# A minibinder interface with an IS3 family transposase

The starting design was a 93-residue minibinder that rested its first and third helices against a largely helical surface of an IS3 family transposase from Actinomycetes.

Target sequence, possibly a single domain of the protein: MNRFQFVEDHKDAYGVKRLCEVVEVARSSFYAWLDSAGRRAAKATDDAVLAARIRVLQDPAQGGGLGP

Starting binder sequence: SVARILKKLSKDAHKLYKKLKKLKKDKEKKKLLKKEMKKLKKKYRKKFPKKHLAYFYMWYRAHYKLFKLEVLGIDEPDEDEIEAEEEEKAAAQ

A model of the two together, with the target as the first chain:
């Protein structure tokens, strides 16, 4: 339940400025959240790679198909 | 899942947006918007888990306001928007 996620999900259709107005968030706060979300997505990808490496040590199956 | 419901809901809402933009008379735009947004609320409200209803009502209210601004140039809240705000608050409790 995240007003920033709402803006992100609709920004291509309706524009960030208006979306931020209707959900009552600052545009600067949205862009800060978006930058932080990019870091979280990169970190989650890294964690998936780490988890796959741990599984190889215990079980040699590869975690194929990981993209950044 | 909520993500799948939101995808279908957003697709339906965008179809409405495009229909509204094709209309020429503001009276017809207002009538269609009010009618179709109520239909979307009724159709999808039951599909949302209780813990996500506040987000659903926020979503509904945001699209209603957005469509009024973008298609009609109206920023004045109406009875349906006020109702949705109250529903959002009740669901967030």
């Amino acid at each position: 339940m995240n007003r920033f996620q709402f803006v992100e999900d609709h920004k291509d259709a309706y524009g960030v400025k208006r979306l931020c107005e209707v959900v009552e968030v600052a545009r600067s706060s949205f862009y800060a959240w978006l930058d932080s979300a990019g870091r979280r997505a990169a970190k989650a990808t890294d964690d998936a790679v780490l988890a796959a490496r741990i599984r190889v040590l215990q079980d040699p199956a590869q975690g194929g198909g990981l993209g950044p | 899942s909520v993500a799948r419901i939101l995808k279908k809901l957003s697709k339906d809402a965008h179809k409405l947006y495009k229909k509204l933009k094709k209309l020429k008379k503001d009276k017809e735009k207002k009538k269609l918007l009010k009618k179709e947004m109520k239909k979307l609320k009724k159709k999808y409200r039951k599909k949302f888990p209780k813990k996500h209803l506040a987000y659903f009502y926020m979503w509904y209210r945001a699209h209603y306001k957005l469509f009024k601004l973008e298609v009609l140039g109206i920023d004045e809240p109406d009875e349906d928007e006020i109702e949705a705000e109250e529903e959002e608050k009740a669901a967030a409790q």

Helix 3 supplied most of the interface. Its Y55, M58, W59, A62 and H63 gathered around target F6, while K65, L66, F67, L69 and E70 covered target Y14, R18 and V22. From helix 1, S10 hydrogen-bonded to target H10, and H14 and Y17 met target Y14.

All structures and effects described here came from computational prediction, and real binding may differ. Each mutant was built on the incumbent, the best design up to that point, and compared with it. Residues belong to the binder unless marked as the target's.

## The contact face of helix 3

The first mutant combined M58F and W59Q. Both original residues lay against target F6, and W59 also hydrogen-bonded to target H10. Relative to the starting design, the pair strengthened the predicted association and was carried forward. F58 reached target M1, R3, F6 and V23, while Q59 kept the contact with target F6 but not the hydrogen bond, and Y55 lost touch with target F6. Broader burial of the new ring probably outweighed these losses, although the two mutations were not tested separately.

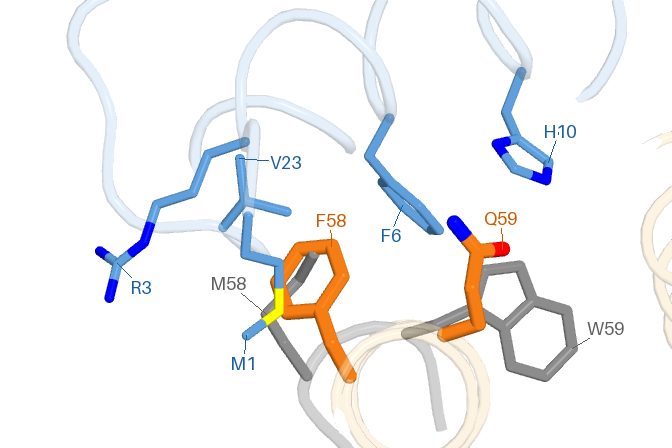
M58F and W59Q beside target M1, R3, F6, H10 and V23, with old side chains gray, new ones orange and target residues blue. Each close-up shows one of several predicted models, with close polar atoms joined by dashes; some don't hold up in repeat predictions, and the text doesn't count them.

E70Y replaced a glutamate that lay along target R18 and formed a salt bridge with it. The predicted change in binding was a large decrease. Y70 touched target R18 and V22 and hydrogen-bonded to target E21, while L69 parted from target R18. The new contacts apparently could not substitute for a pairing of opposite charges.

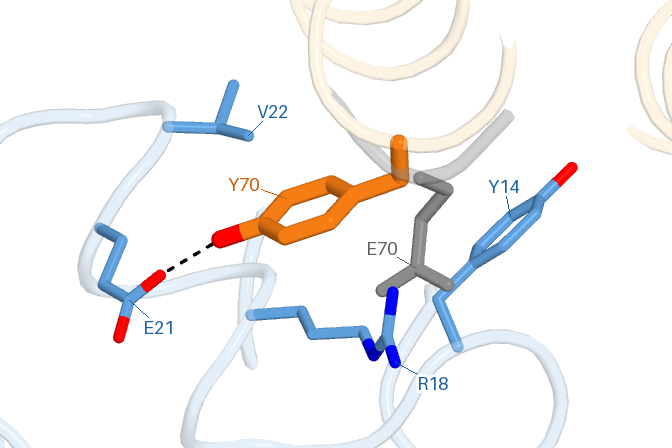
E70Y with target Y14, R18, E21 and V22.

Y17T and L66M altered a tyrosine resting on target Y14 and a leucine nestled among target Y14, R18, L19 and V22. Modelled binding deteriorated sharply, and the binder could no longer be placed reliably on the target. Threonine may have been too short, or methionine too flexible, but there was no dependable structure to distinguish these explanations.

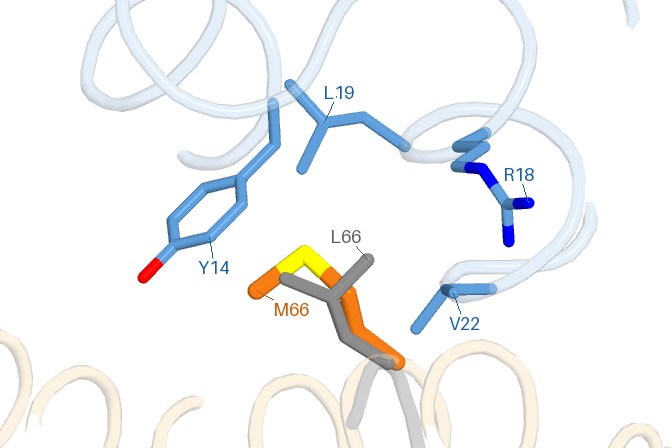
L66M amid target Y14, R18, L19 and V22.

L66V alone shortened the same leucine. With it in place, the binder was predicted to underperform the incumbent. V66 retained only target Y14 and V22, and the binder shifted. H14 moved its hydrogen bond from target Y14 to target H10 and touched target A13, while H63 bonded to target Y14. S10 lost its hydrogen bond, and K65 its salt bridge to target E24. Leucine's reach therefore seemed to help set the position of the whole interface.

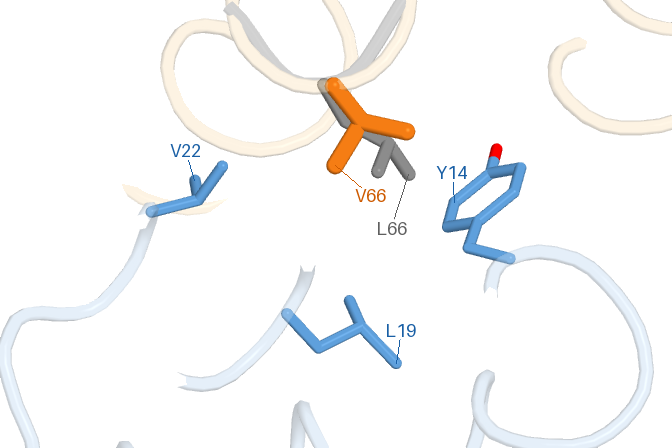
L66V with target Y14, L19 and V22, the old binder superimposed on the new pose.

A54E and F58Y added a charge at a position without steady target contact and a hydroxyl to the ring touching target M1, R3, F6 and V23. Together they greatly weakened the predicted association, leaving the binding geometry uncertain. Burying a hydroxyl without a partner is costly and may have contributed, though an effect of the glutamate could not be excluded.

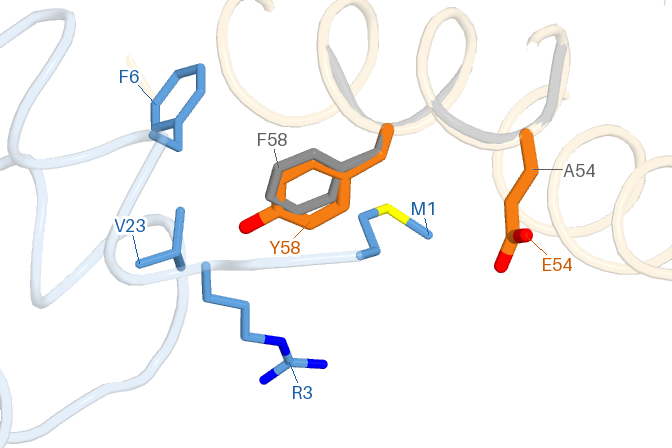
F58Y and A54E laid onto the earlier design's pose, with target M1, R3, F6 and V23.

## Helix 1 and its partners on helix 3

Y17K and K65E changed the tyrosine beside target Y14 and a lysine that touched target V22, hydrogen-bonded to its backbone and paired with target E24. The computed effect was a steep fall in binding, and no trustworthy arrangement of the complex emerged. Repulsion from target E24 and the loss of aromatic packing were both plausible causes.

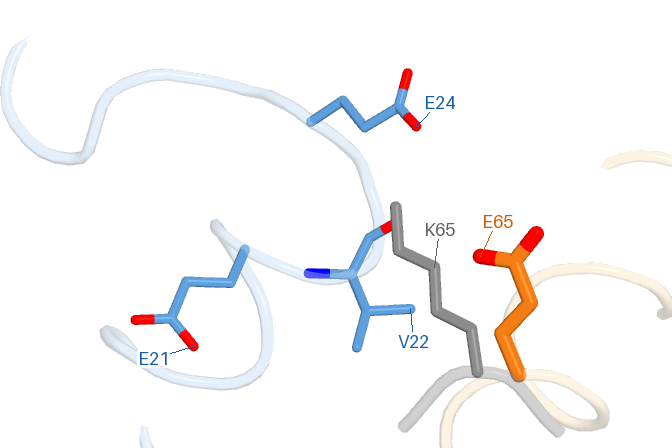
K65E near target E21, V22 and E24.

H14M and E70W replaced the histidine that touched and hydrogen-bonded to target Y14, along with the glutamate paired with target R18. Predicted binding worsened severely, and the binder's placement became doubtful. Neither replacement offered the polar chemistry of its predecessor, and the result was consistent with E70Y, which had also exchanged the acid for an aromatic ring.

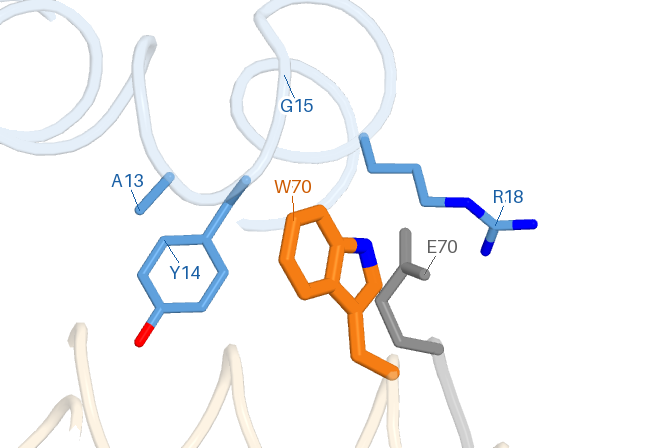
E70W with target A13, Y14, G15 and R18.

Y17L and F58Q removed two rings, one against target Y14 and the other among target M1, R3, F6 and V23. This mutant was expected to fall far short of the incumbent, and it had no well-defined bound position. A polar amide was probably ill suited to the largely nonpolar patch around target F6, although the leucine could also have contributed.

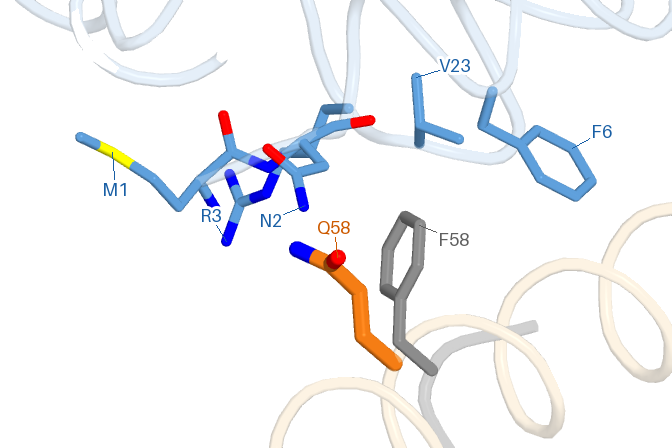
F58Q with target M1, N2, R3, F6 and V23.

## The surface around target F6

H63N and E70M changed a histidine that touched target F6 and H10, hydrogen-bonding to the latter, and the glutamate bridged to target R18. Relative to the incumbent, they weakened the modelled association. N63 only grazed target F6, while M70 lay against target Y14 and R18 without a salt bridge. Reduced packing and lost charge pairing could each have been responsible.

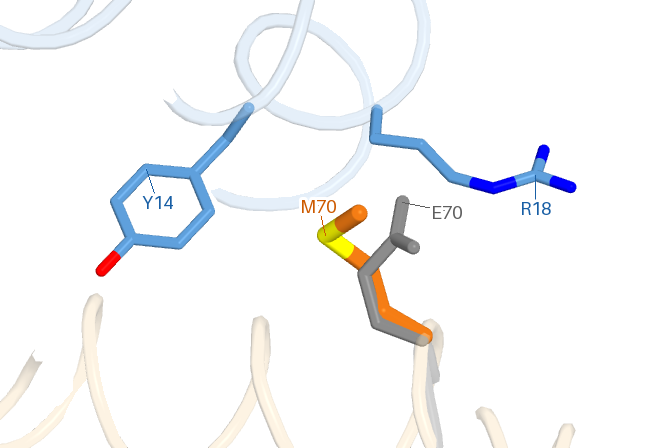
E70M with target Y14 and R18, the old binder superimposed on the new pose.

H63F exchanged that same histidine for a larger, nonpolar ring. The predicted change in binding was an increase, and this mutant became the incumbent. F63 still contacted target F6 and H10, although neither it nor S10 now hydrogen-bonded to target H10. Covering the two target rings with nonpolar surface apparently mattered more than those bonds.

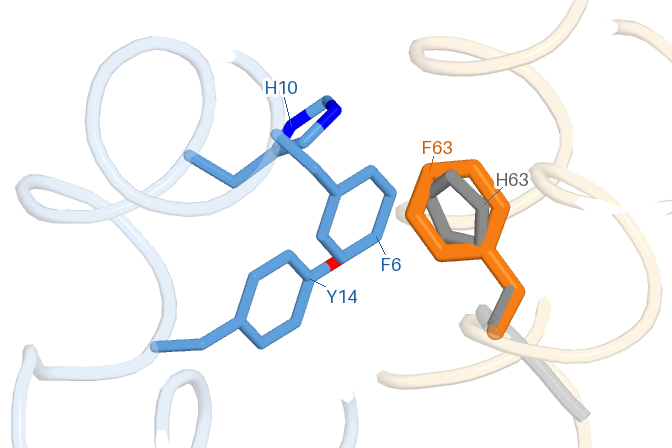
H63F beside target F6, H10 and Y14.

F58D put a short acid in place of the ring, which in this incumbent touched target R3, F6 and V23. Computed binding deteriorated greatly. D58 made no lasting target contact, and relief of a close approach between the positive charges of R61 and target R3 did not compensate. This single mutation was the clearest indication that position 58 needed hydrophobic bulk.

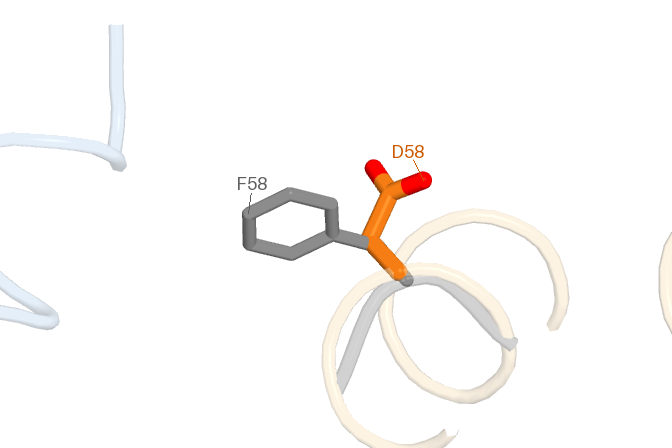
F58D, with the old binder superimposed on the new pose and no target residue near enough to draw.

Y17F and Y55N changed two tyrosines, the first against target Y14 and the second by then lacking a steady partner. With both in place, the binder was predicted to outperform the incumbent, and both were retained. F17 preserved the contact with target Y14, suggesting that the hydroxyl was dispensable, and N55 touched target M1. Either could have supplied the gain.

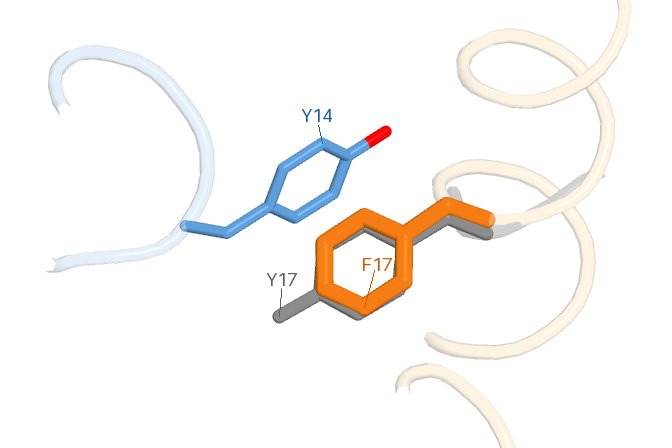
Y17F beside target Y14.

N55Y and F58M restored two starting residues, replacing the asparagine on target M1 and the ring on target M1, R3, F6 and V23. The reversions markedly weakened the predicted association. Y55 still reached target M1, but M58 held no consistent contact. The loss fitted a need for phenylalanine at position 58, without ruling out a cost at position 55.

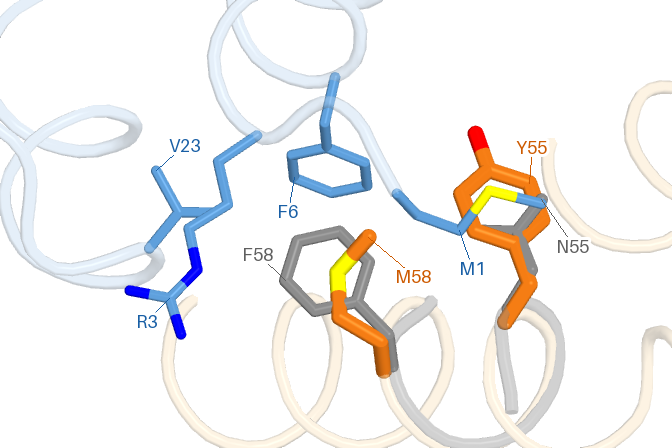
F58M and N55Y with target M1, R3, F6 and V23.

F58M was next paired with A62I, replacing the same ring while enlarging an alanine that lay against target F6. The modelled result was a large drop in binding, with no reliable placement of the binder. Isoleucine may have crowded target F6, but F58M had already accompanied a large loss, so the tolerance of position 62 remained unresolved.

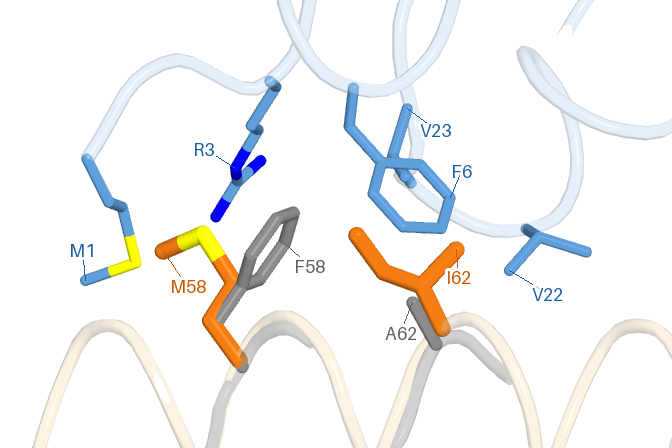
A62I and F58M laid onto the earlier design's pose, with target M1, R3, F6, V22 and V23.

## The rim and outlying positions

K51D, in a loop, and K68R, on helix 3, changed two lysines that had no steady contact with the target. Predicted binding improved, and the pair entered the incumbent. Neither new residue engaged the target consistently, so direct contacts did not explain the gain.

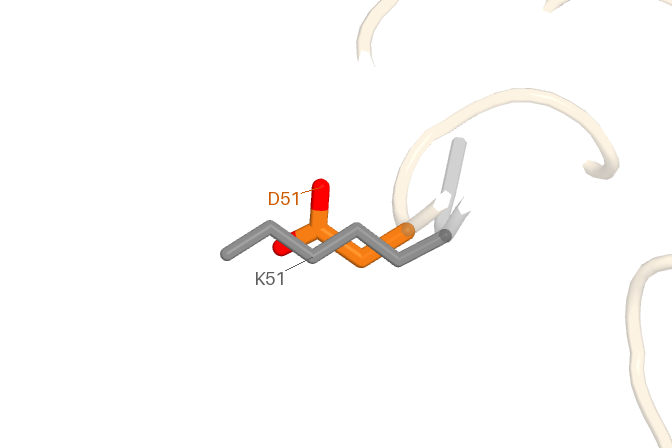
K51D, with no target residue near enough to draw.

F17L and N55Y replaced the ring against target Y14 and the asparagine against target M1. The resulting binder was predicted to perform far below the incumbent. L17 still touched target Y14, but H14 no longer packed against it, and Y55 found no stable partner. A ring at position 17 may have helped organize the packing around target Y14, although N55Y confounded that reading.

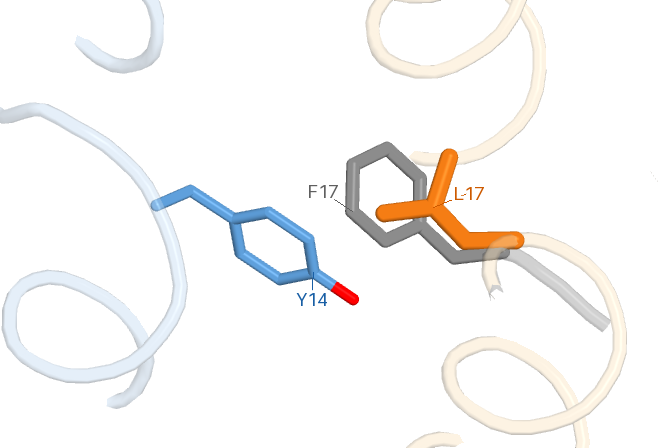
F17L beside target Y14.

H14P and N55S changed the histidine hydrogen-bonded to target Y14 and, again, the asparagine on target M1. They greatly weakened the computed association. Both new residues merely brushed those partners, F17 lost target Y14, and L66 lost target L19. Q59 gained contact with target M1, and K65 a hydrogen bond to the backbone of target E21. Proline, which lacks a backbone hydrogen-bond donor, may have distorted helix 1 as well as removing the histidine's interactions.

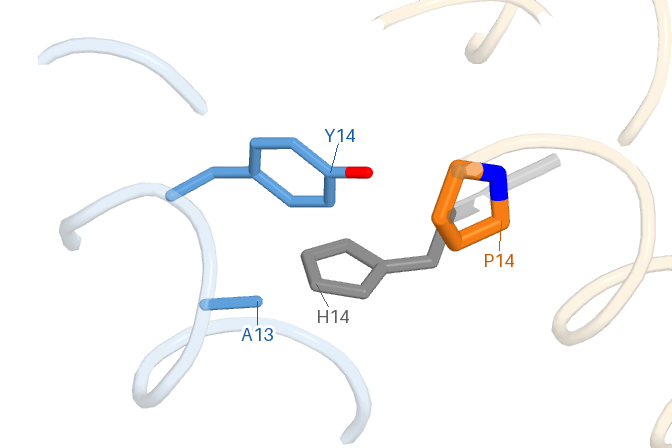
H14P with target A13 and Y14.

S10D and Q59M replaced a serine that scarcely reached target H10 and a glutamine lying on target F6. The expected effect on binding was a decrease. D10 touched and hydrogen-bonded to target H10, M59 stayed on target F6, and F63 gained target Y14, but L66 lost target L19. That loss, or the cost of stripping water from aspartate, may have outweighed the added contacts.

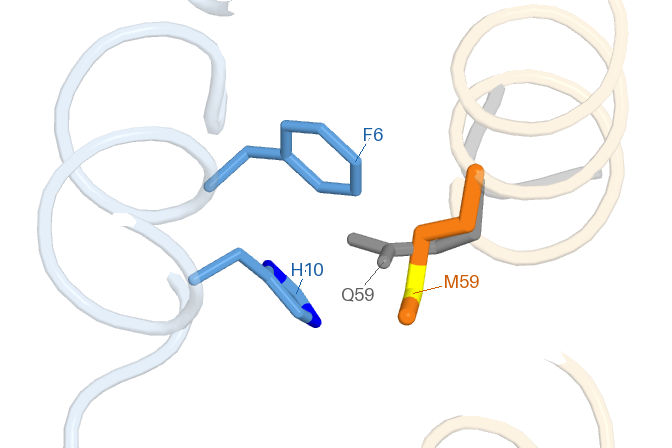
Q59M with target F6 and H10, the old binder superimposed on the new pose.

K65E, now alone, reversed the charge of the lysine that engaged target V22 and E24. Predicted binding deteriorated relative to the incumbent. E65 remained against target V22 but lost both the backbone hydrogen bond and the salt bridge, suggesting that the lysine's charged tip contributed beyond the packing of its carbon chain.

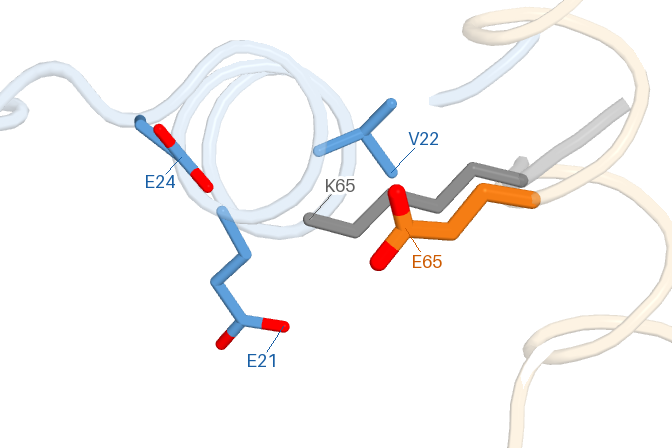
K65E alongside target E21, V22 and E24.

## The interface as a whole

The best design carried Y17F, K51D, Y55N, M58F, W59Q, H63F and K68R. It was predicted to bind far better than the starting design, and its interface was modelled with confidence.

Final binder sequence: SVARILKKLSKDAHKLFKKLKKLKKDKEKKKLLKKEMKKLKKKYRKKFPKDHLANFYFQYRAFYKLFRLEVLGIDEPDEDEIEAEEEEKAAAQ

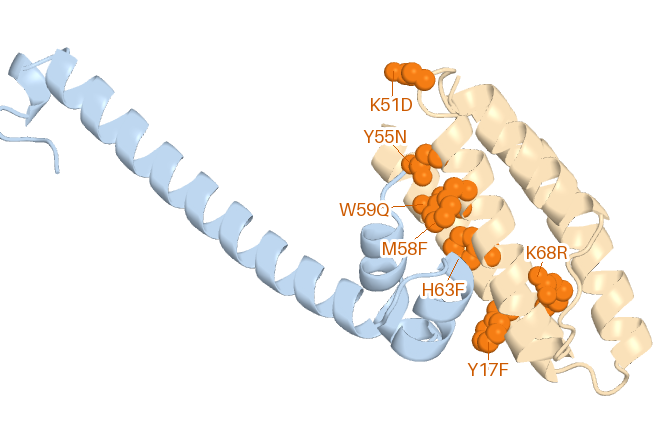
The final complex, with the target pale blue, the binder pale orange and side chains differing from the start shown as orange spheres.

The predictions favored nonpolar rings around target F6, with phenylalanine at position 58 extending to target M1, R3 and V23, and phenylalanine at 63 also covering target H10. Leucine at 66 spanned target Y14, R18, L19 and V22. Beside this core, they favored complementary charges: lysine at 65 for target E24 and glutamate at 70 for target R18. Single mutations supported each of these choices.

Paired mutations gave less direct support to histidine at 14 and an aromatic residue at 17, both against target Y14, and to asparagine at 55, glutamine at 59 and alanine at 62. F67 and L69 completed the contact face but were never varied.

The predictions disfavored an acid at 58 or 65, valine at 66 and loss of the acid at 70, while proline in helix 1 and added bulk at 62 remained suspect. New hydrogen bonds were no guarantee of improvement: the modelled target favored a binder that kept its hydrophobic surface covered and both salt bridges intact.